A nanobody against precorrin-2 dehydrogenase

The nanobody covers a surface of precorrin-2 dehydrogenase from Nitrososphaerota made up of a short strand, the loop that follows it and parts of the neighboring helices. Backbone groups, hydrophobic side chains and charged residues all lie within this patch. All structures and binding effects described here are computed, and none has been measured.

Target sequence: MATTTDKVLNRKIVEKARKMKSYAYASDDPEISDFSHPSVINIADTVQVGISTGGSSPAMARKIKIKTESFLKKNISSEDIYQIKLQKFARIEAKQVLSTQLDRKKFLYGVMNDKRVKGLLKEGKYKMAQGRVKKMLRKLT

Starting nanobody: QVQLQESGGGLVQPGGSLRLSCAASGTIDSSNDMGWYRQAPGKERELVASIWKKGRIMYAESVEGRFTISRDNVKNTLYLQMNSLKPEDTAMYYCRDLWSNSWGQGTQVTVSS

This is the structural model for those sequences.
Amino acid sequence: MATTTDKVLNRKIVEKARKMKSYAYASDDPEISDFSHPSVINIADTVQVGISTGGSSPAMARKIKIKTESFLKKNISSEDIYQIKLQKFARIEAKQVLSTQLDRKKFLYGVMNDKRVKGLLKEGKYKMAQGRVKKMLRKLT
Amino acid sequence: QVQLQESGGGLVQPGGSLRLSCAASGTIDSSNDMGWYRQAPGKERELVASIWKKGRIMYAESVEGRFTISRDNVKNTLYLQMNSLKPEDTAMYYCRDLWSNSWGQGTQVTVSS
């Protein structure tokens, strides 16, 4: 059971990890290389969280990684991982129908907050969640 | 660090079944989030089945209803029962702790007439 504060924190962590995956993969910057294998938390090959002390202490980076991973294991669930996968699906669908970036963003946030989507993901019904996304998109067009 | 060894792959005809096993060198129990990934030639690796803390199980859309993930805590073994196999299921299959960054050698599943 997660409190409202825990849910907000979980989403911020997931969003940051996704950005860092893109950034770290594409960069040769030495500071970014601290996000390599030993200092990176990987969640279902979907979310990565990198921890860096800027080179000051690799040992402390590993210690902080262990603490952070423990927190993430308690607070990130299969529902979060499948919401991320569903968001990718929804973005692809929305690009075909919604012409502006603002409209697509509003739609994607709508999917993320939709109670029926949340319920379906909680029950492991990913295919049905995709169907719900398509239905929500049709109502906008 | 838990080491994982996949086995049970092979050649099977469409409609057939295989059971994959993943032996662990250390303890894997209900506190470990575990999964099976696959990679077909020229494709990205995909998570096809996972078992999470509190017993929550998730499947990729393409395998839902046909594959079953399970865990034997006594034997420290993760299983993937694959039924109604299709040529599209042909891939190298990997088991993994969902929080790990490393991959084993995998086990090949080939579905062909």

Residues are numbered sequentially along each chain, without an antibody numbering scheme. At the start, the binder's CDR3 runs along target residues V40 to A44, while its CDR2 reaches the helices around target S78 and Y82. Each variant is made from the running best, initially the starting nanobody, and compared with it. All mutations are in the binder.

W52H and M58N, both in CDR2, give a far poorer predicted binder. In the starting design, binder W52 rests against target A44, S77, S78 and I81, and binder M58 against target Y82 and G124. The variant cannot be placed reliably, so its contacts are unknown. Smaller, more polar side chains probably cover these patches less well, though the effects of the mutations cannot be separated.

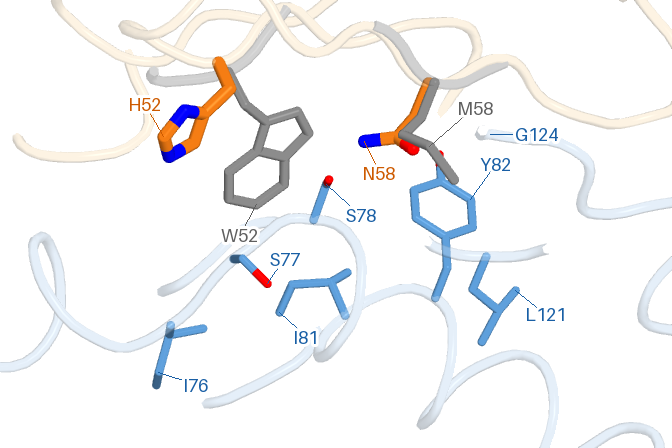
W52H and M58N laid onto the earlier pose near target S78, I81, Y82 and G124, with old side chains gray, new ones orange and target residues blue. Here and below, any dashes link polar atoms that lie close in one sampled model; the text counts only contacts that most of the models share.

W52L alone makes the modelled interaction much weaker. No dependable pose emerges, even though leucine keeps the position hydrophobic. This suggests that the patch around target A44 and I81 needs the broad, flat ring system of tryptophan, which neither leucine nor histidine can match.

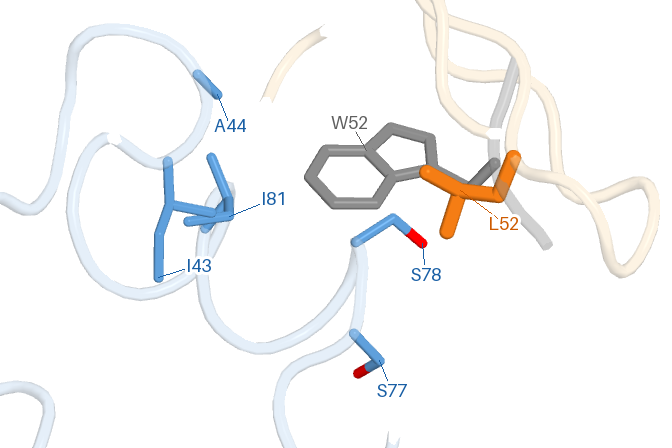
W52L laid onto the earlier pose beside target A44, S77, S78 and I81.

S50K with Y59F, also in CDR2, yields a poorer predicted binder. Both original residues only graze target Y82, and the placement of their replacements is uncertain. A long, charged lysine may be hard to fit where serine sits, but it is not tested alone. The starting design remains the running best.

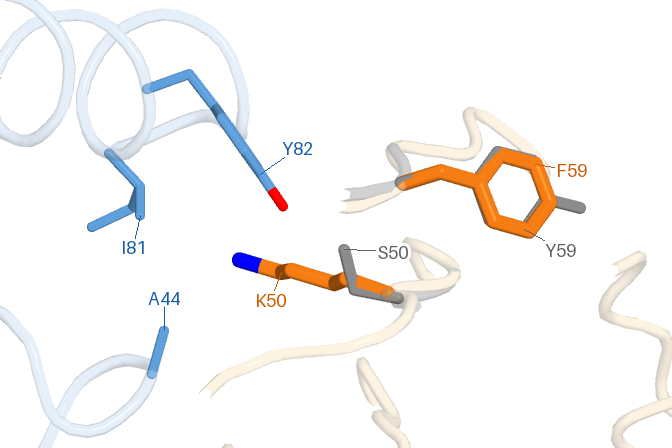
S50K and Y59F laid onto the earlier pose near target A44, I81 and Y82.

N101L, in CDR3, makes the modelled interaction stronger. The asparagine hydrogen-bonds to the backbone of target V40, whereas the leucine lies against target N42. Binder Y37 also loses its hydrogen bond to the backbone of target A44. Nonpolar cover on the strand appears to be worth more than the lost bonds, perhaps because leucine sheds water more easily than an amide does. N101L is carried forward.

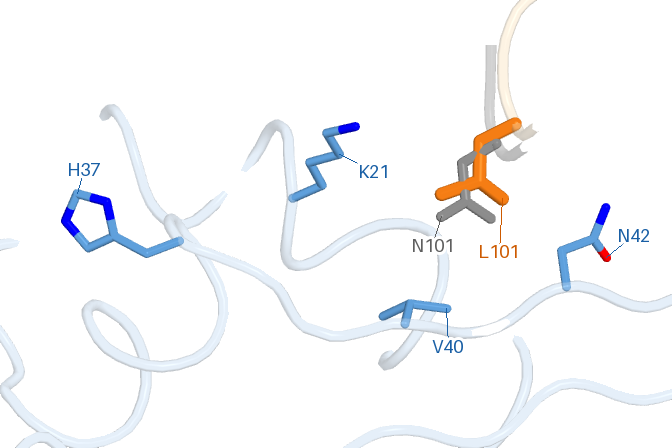
N101L with target V40 and N42, along with K21 and H37.

R56K and Y59F, conservative changes in CDR2, give a better predicted binder. The arginine leans on target K122 and hydrogen-bonds to its backbone, while the lysine only brushes target S78 and K122. Binder position 59 stays at the fringe of target Y82 and Y126 with either ring. These contacts do not explain the gain, and neither mutation can take sole credit. Both join the running best. That Y59F is acceptable here points toward S50K as the earlier problem.

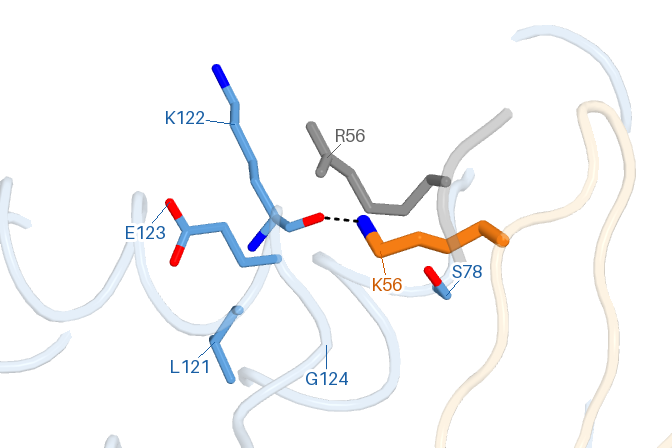
R56K near target S78, L121, K122 and G124.

With K54G and M58Y in CDR2, the modelled interaction gets stronger. Binder position 54 has no lasting contact before or after. At position 58, tyrosine keeps methionine's packing against target Y82 and G124, adds packing against S78, and hydrogen-bonds to S78 and the backbone of L121. Elsewhere, binder S50 gains a hydrogen bond to target Y82, binder W52 settles against that same ring, and binder E64 meets target K127, while binder E61 loses contact with target Y126. A ring tipped with a hydroxyl seems well suited to this partly polar site, although the glycine may also help the loop adjust. Both mutations are kept.

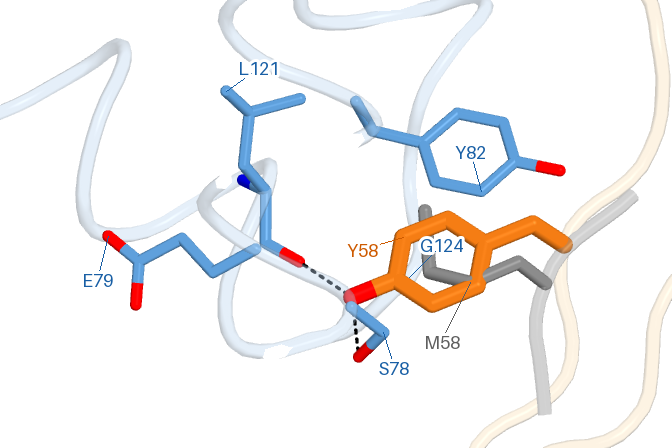
M58Y among target S78, E79, Y82, L121 and G124.

Y58R with L101F produces a far poorer predicted binder. It has no reliable pose. Arginine can donate hydrogen bonds but lacks the aromatic ring that binder Y58 sets against target Y82. Phenylalanine may be too bulky where binder L101 now touches target V40 and N42. Either change could be responsible.

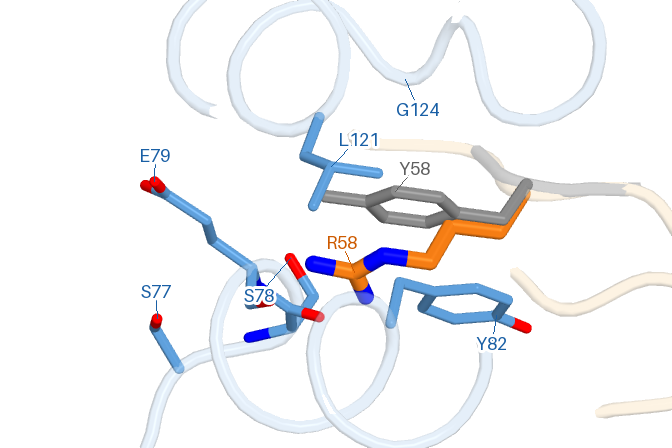
Y58R laid onto the earlier pose near target S78, E79, Y82 and L121.

K56S and W99T together weaken the modelled interaction greatly. In the running best, binder K56 now hydrogen-bonds to the backbone of target K122, and binder W99 in CDR3 spans target I41 and I43 on the strand and E69, L72 and K73 on a helix. The variant's contacts cannot be established. Threonine is probably too small to fill the space between strand and helix, and serine may fall short of the backbone that lysine reaches.

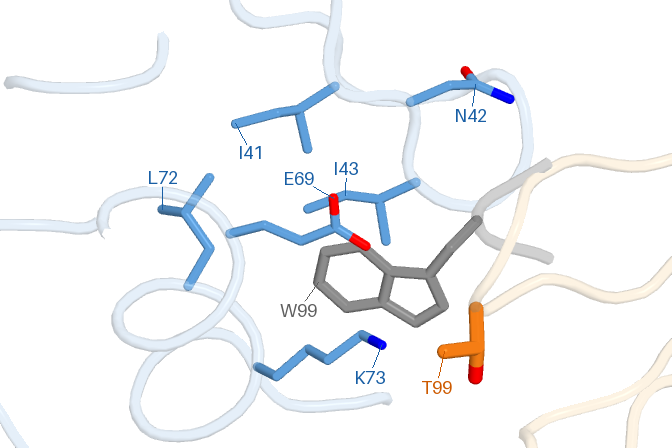
W99T laid onto the earlier pose among target I41, I43, E69, L72 and K73.

N32Y in CDR1 and S100G in CDR3 leave the modelled interaction essentially unchanged. Neither residue at binder position 32 holds a contact with the target. Position 100 bonds to target N42 through its own backbone, so glycine keeps the bond, and the serine side chain appears dispensable. Binder Y37 regains its hydrogen bond to the backbone of target A44, without evident net benefit. These mutations are not carried forward.

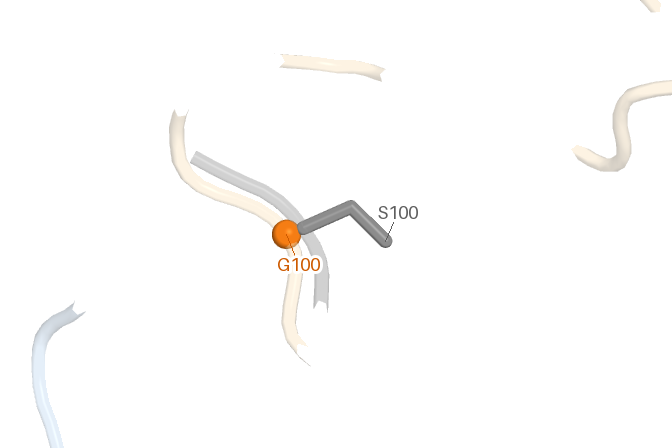
S100G, with no target residue close enough to be drawn.

Combining Y58L with R96F gives a much poorer predicted binder. Binder R96, in CDR3, forms a salt bridge with target D45 that phenylalanine cannot make, and leucine lacks the hydroxyl with which binder Y58 reaches target S78 and L121. Both losses are plausible causes, but the variant has no trustworthy pose to examine.

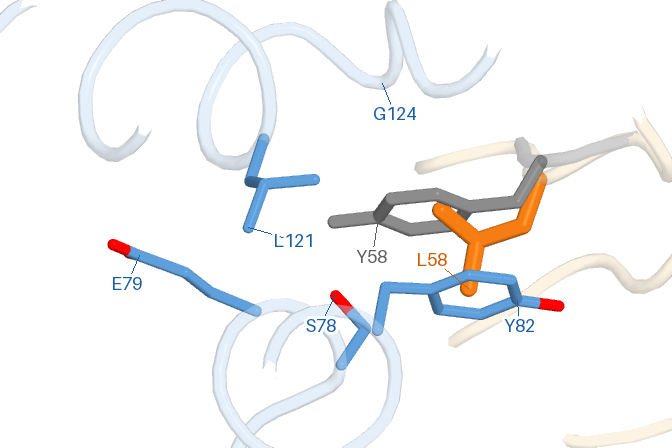
Y58L laid onto the earlier pose near target S78, Y82, L121 and G124.

With K53L and W99Y, the modelled interaction becomes far weaker. Binder K53, in CDR2, only skims target K73 in the running best, so suspicion falls mainly on the loss of binder W99. Tyrosine is aromatic but may be too narrow and polar for the hollow lined by target I41, I43 and L72. With paired mutations and no settled pose, this remains an inference.

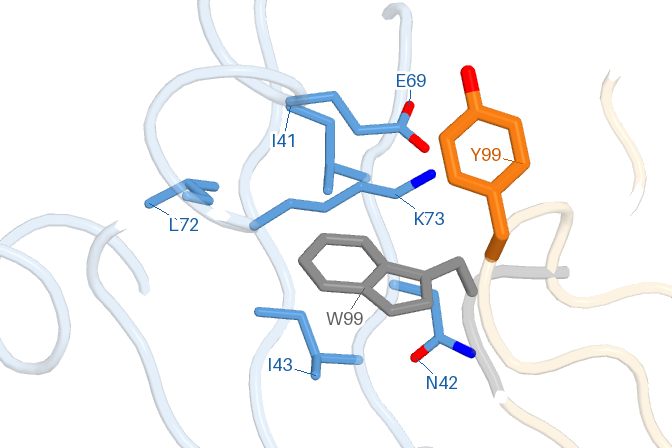
W99Y laid onto the earlier pose among target I41, I43, E69, L72 and K73.

K53D and K56D, charge reversals in CDR2, make a far poorer predicted binder. The original lysines lie near target K73 and K122, respectively, so acids might look complementary. However, binder K56 bonds to the backbone of target K122, and a charged aspartate side chain is both shorter and unable to donate that hydrogen bond. The variant cannot be positioned with confidence, but the result suggests that nearby charge alone is a poor guide.

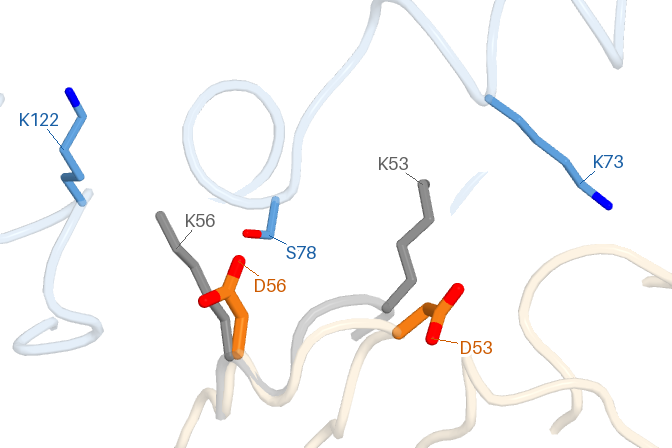
K53D and K56D laid onto the earlier pose near target K73, S78 and K122.

R96L with S100N, both in CDR3, leaves the modelled interaction much weaker. The pose is uncertain, but leucine cannot preserve the salt bridge to target D45. Asparagine could in principle keep the backbone bond to target N42, as glycine does. The lost arginine is therefore the likelier cause, although crowding at binder position 100 is also possible.

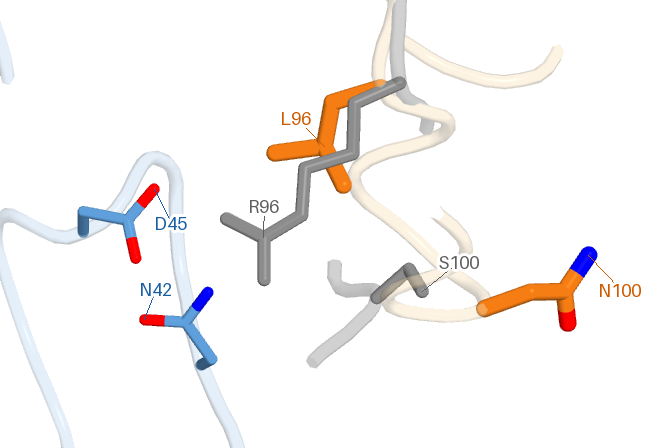
R96L and S100N laid onto the earlier pose beside target N42 and D45.

M34L, alone in CDR1, results in a far poorer predicted binder. The methionine has no persistent contact with the target and the variant has no clear placement, so contacts offer no explanation. This position usually points into a nanobody's core, where a branched side chain might disturb the support for the binding loops.

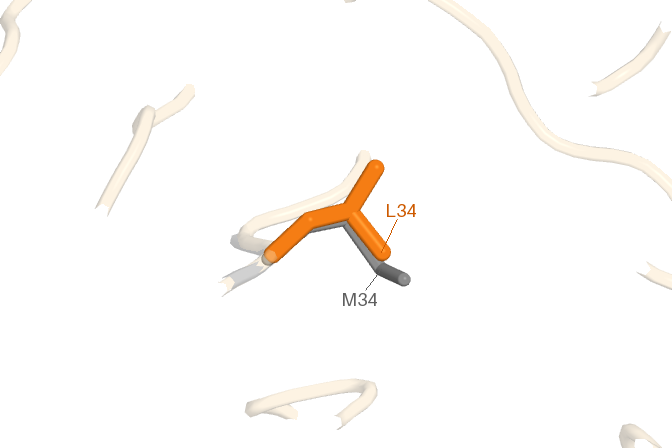
M34L laid onto the earlier pose, with no target residue near enough to be drawn.

Y58L by itself makes the modelled interaction far weaker. Leucine still rests against target Y82 and G124, but the contact with S78 and the hydrogen bond to the L121 backbone are gone. Binder W52 also loses its contact with target Y82, as does binder E64 with target K127. This variant isolates position 58 and suggests that hydrophobic packing is not enough there. Tyrosine seems both to anchor itself and to help seat other binder residues.

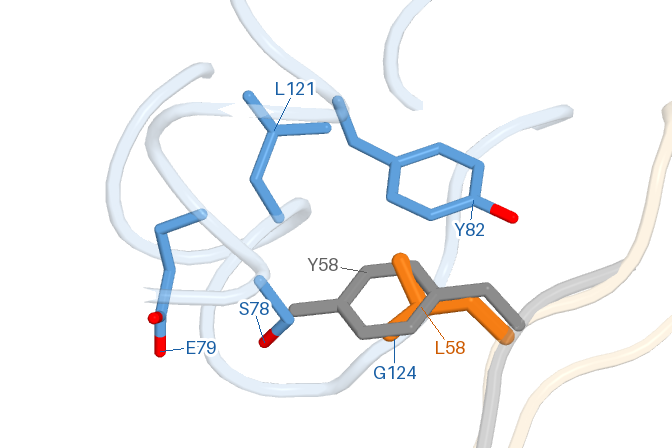
Y58L with target S78, E79, Y82, L121 and G124.

Y58M and F59Y, which restore the starting residues at these positions, give a poorer predicted binder. Like leucine, methionine keeps the packing against target Y82 and G124 but loses tyrosine's hydrogen bonds. Binder S50 and W52 lose their contacts with target Y82, and binder E64 parts from target K127. Position 59 only grazes target Y126 either way, so the change at position 58 probably accounts for most of the decline.

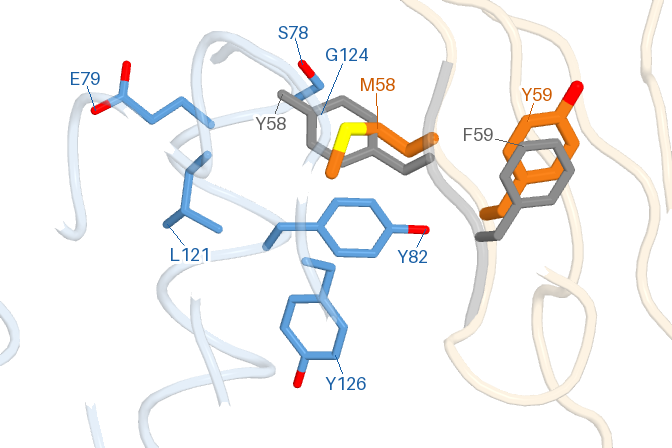
Y58M and F59Y near target S78, Y82, L121, G124 and Y126.

The best design overall carries K54G, R56K, M58Y, Y59F and N101L. It is a far better predicted binder than the starting nanobody, and its modelled interface is moderately confident.

Final sequence: QVQLQESGGGLVQPGGSLRLSCAASGTIDSSNDMGWYRQAPGKERELVASIWKGGKIYFAESVEGRFTISRDNVKNTLYLQMNSLKPEDTAMYYCRDLWSLSWGQGTQVTVSS

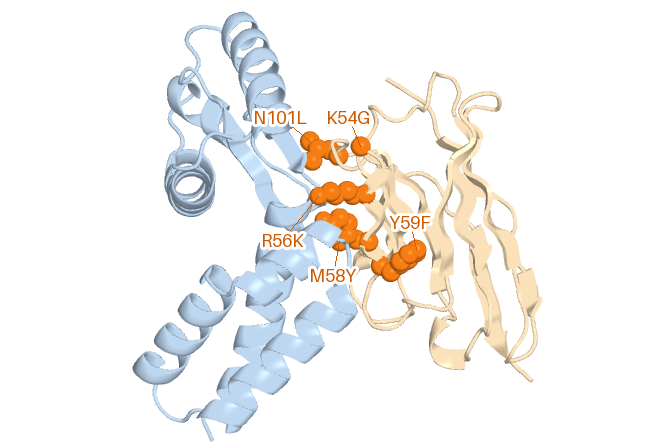
The whole final complex, with the target pale blue, the binder pale orange and side chains that differ from the start shown as orange spheres.

For this target, the predictions favor a binder built around large aromatic side chains. Binder W52 covers target I43, A44, S78, I81 and Y82, and binder W99 fits between strand and helix. Binder Y58 combines packing against target Y82 with hydrogen bonds to target S78 and the L121 backbone. Single mutations support the choices at positions 52 and 58, while the case for W99 rests on paired changes.

Along the strand and loop, the predictions favor leucine at binder position 101, backbone hydrogen bonds from positions 98 and 100 to target A44 and N42, and probably arginine at position 96 opposite target D45. Binder Y37 also meets target D45, binder S50 and K56 bond to target Y82 and the K122 backbone, and binder E61 and E64 lie against target K127. The predictions argue against shrinking the aromatic anchors, removing the salt bridge or putting acids at both positions 53 and 56. They also favor keeping M34, even though it makes no steady contact with the target.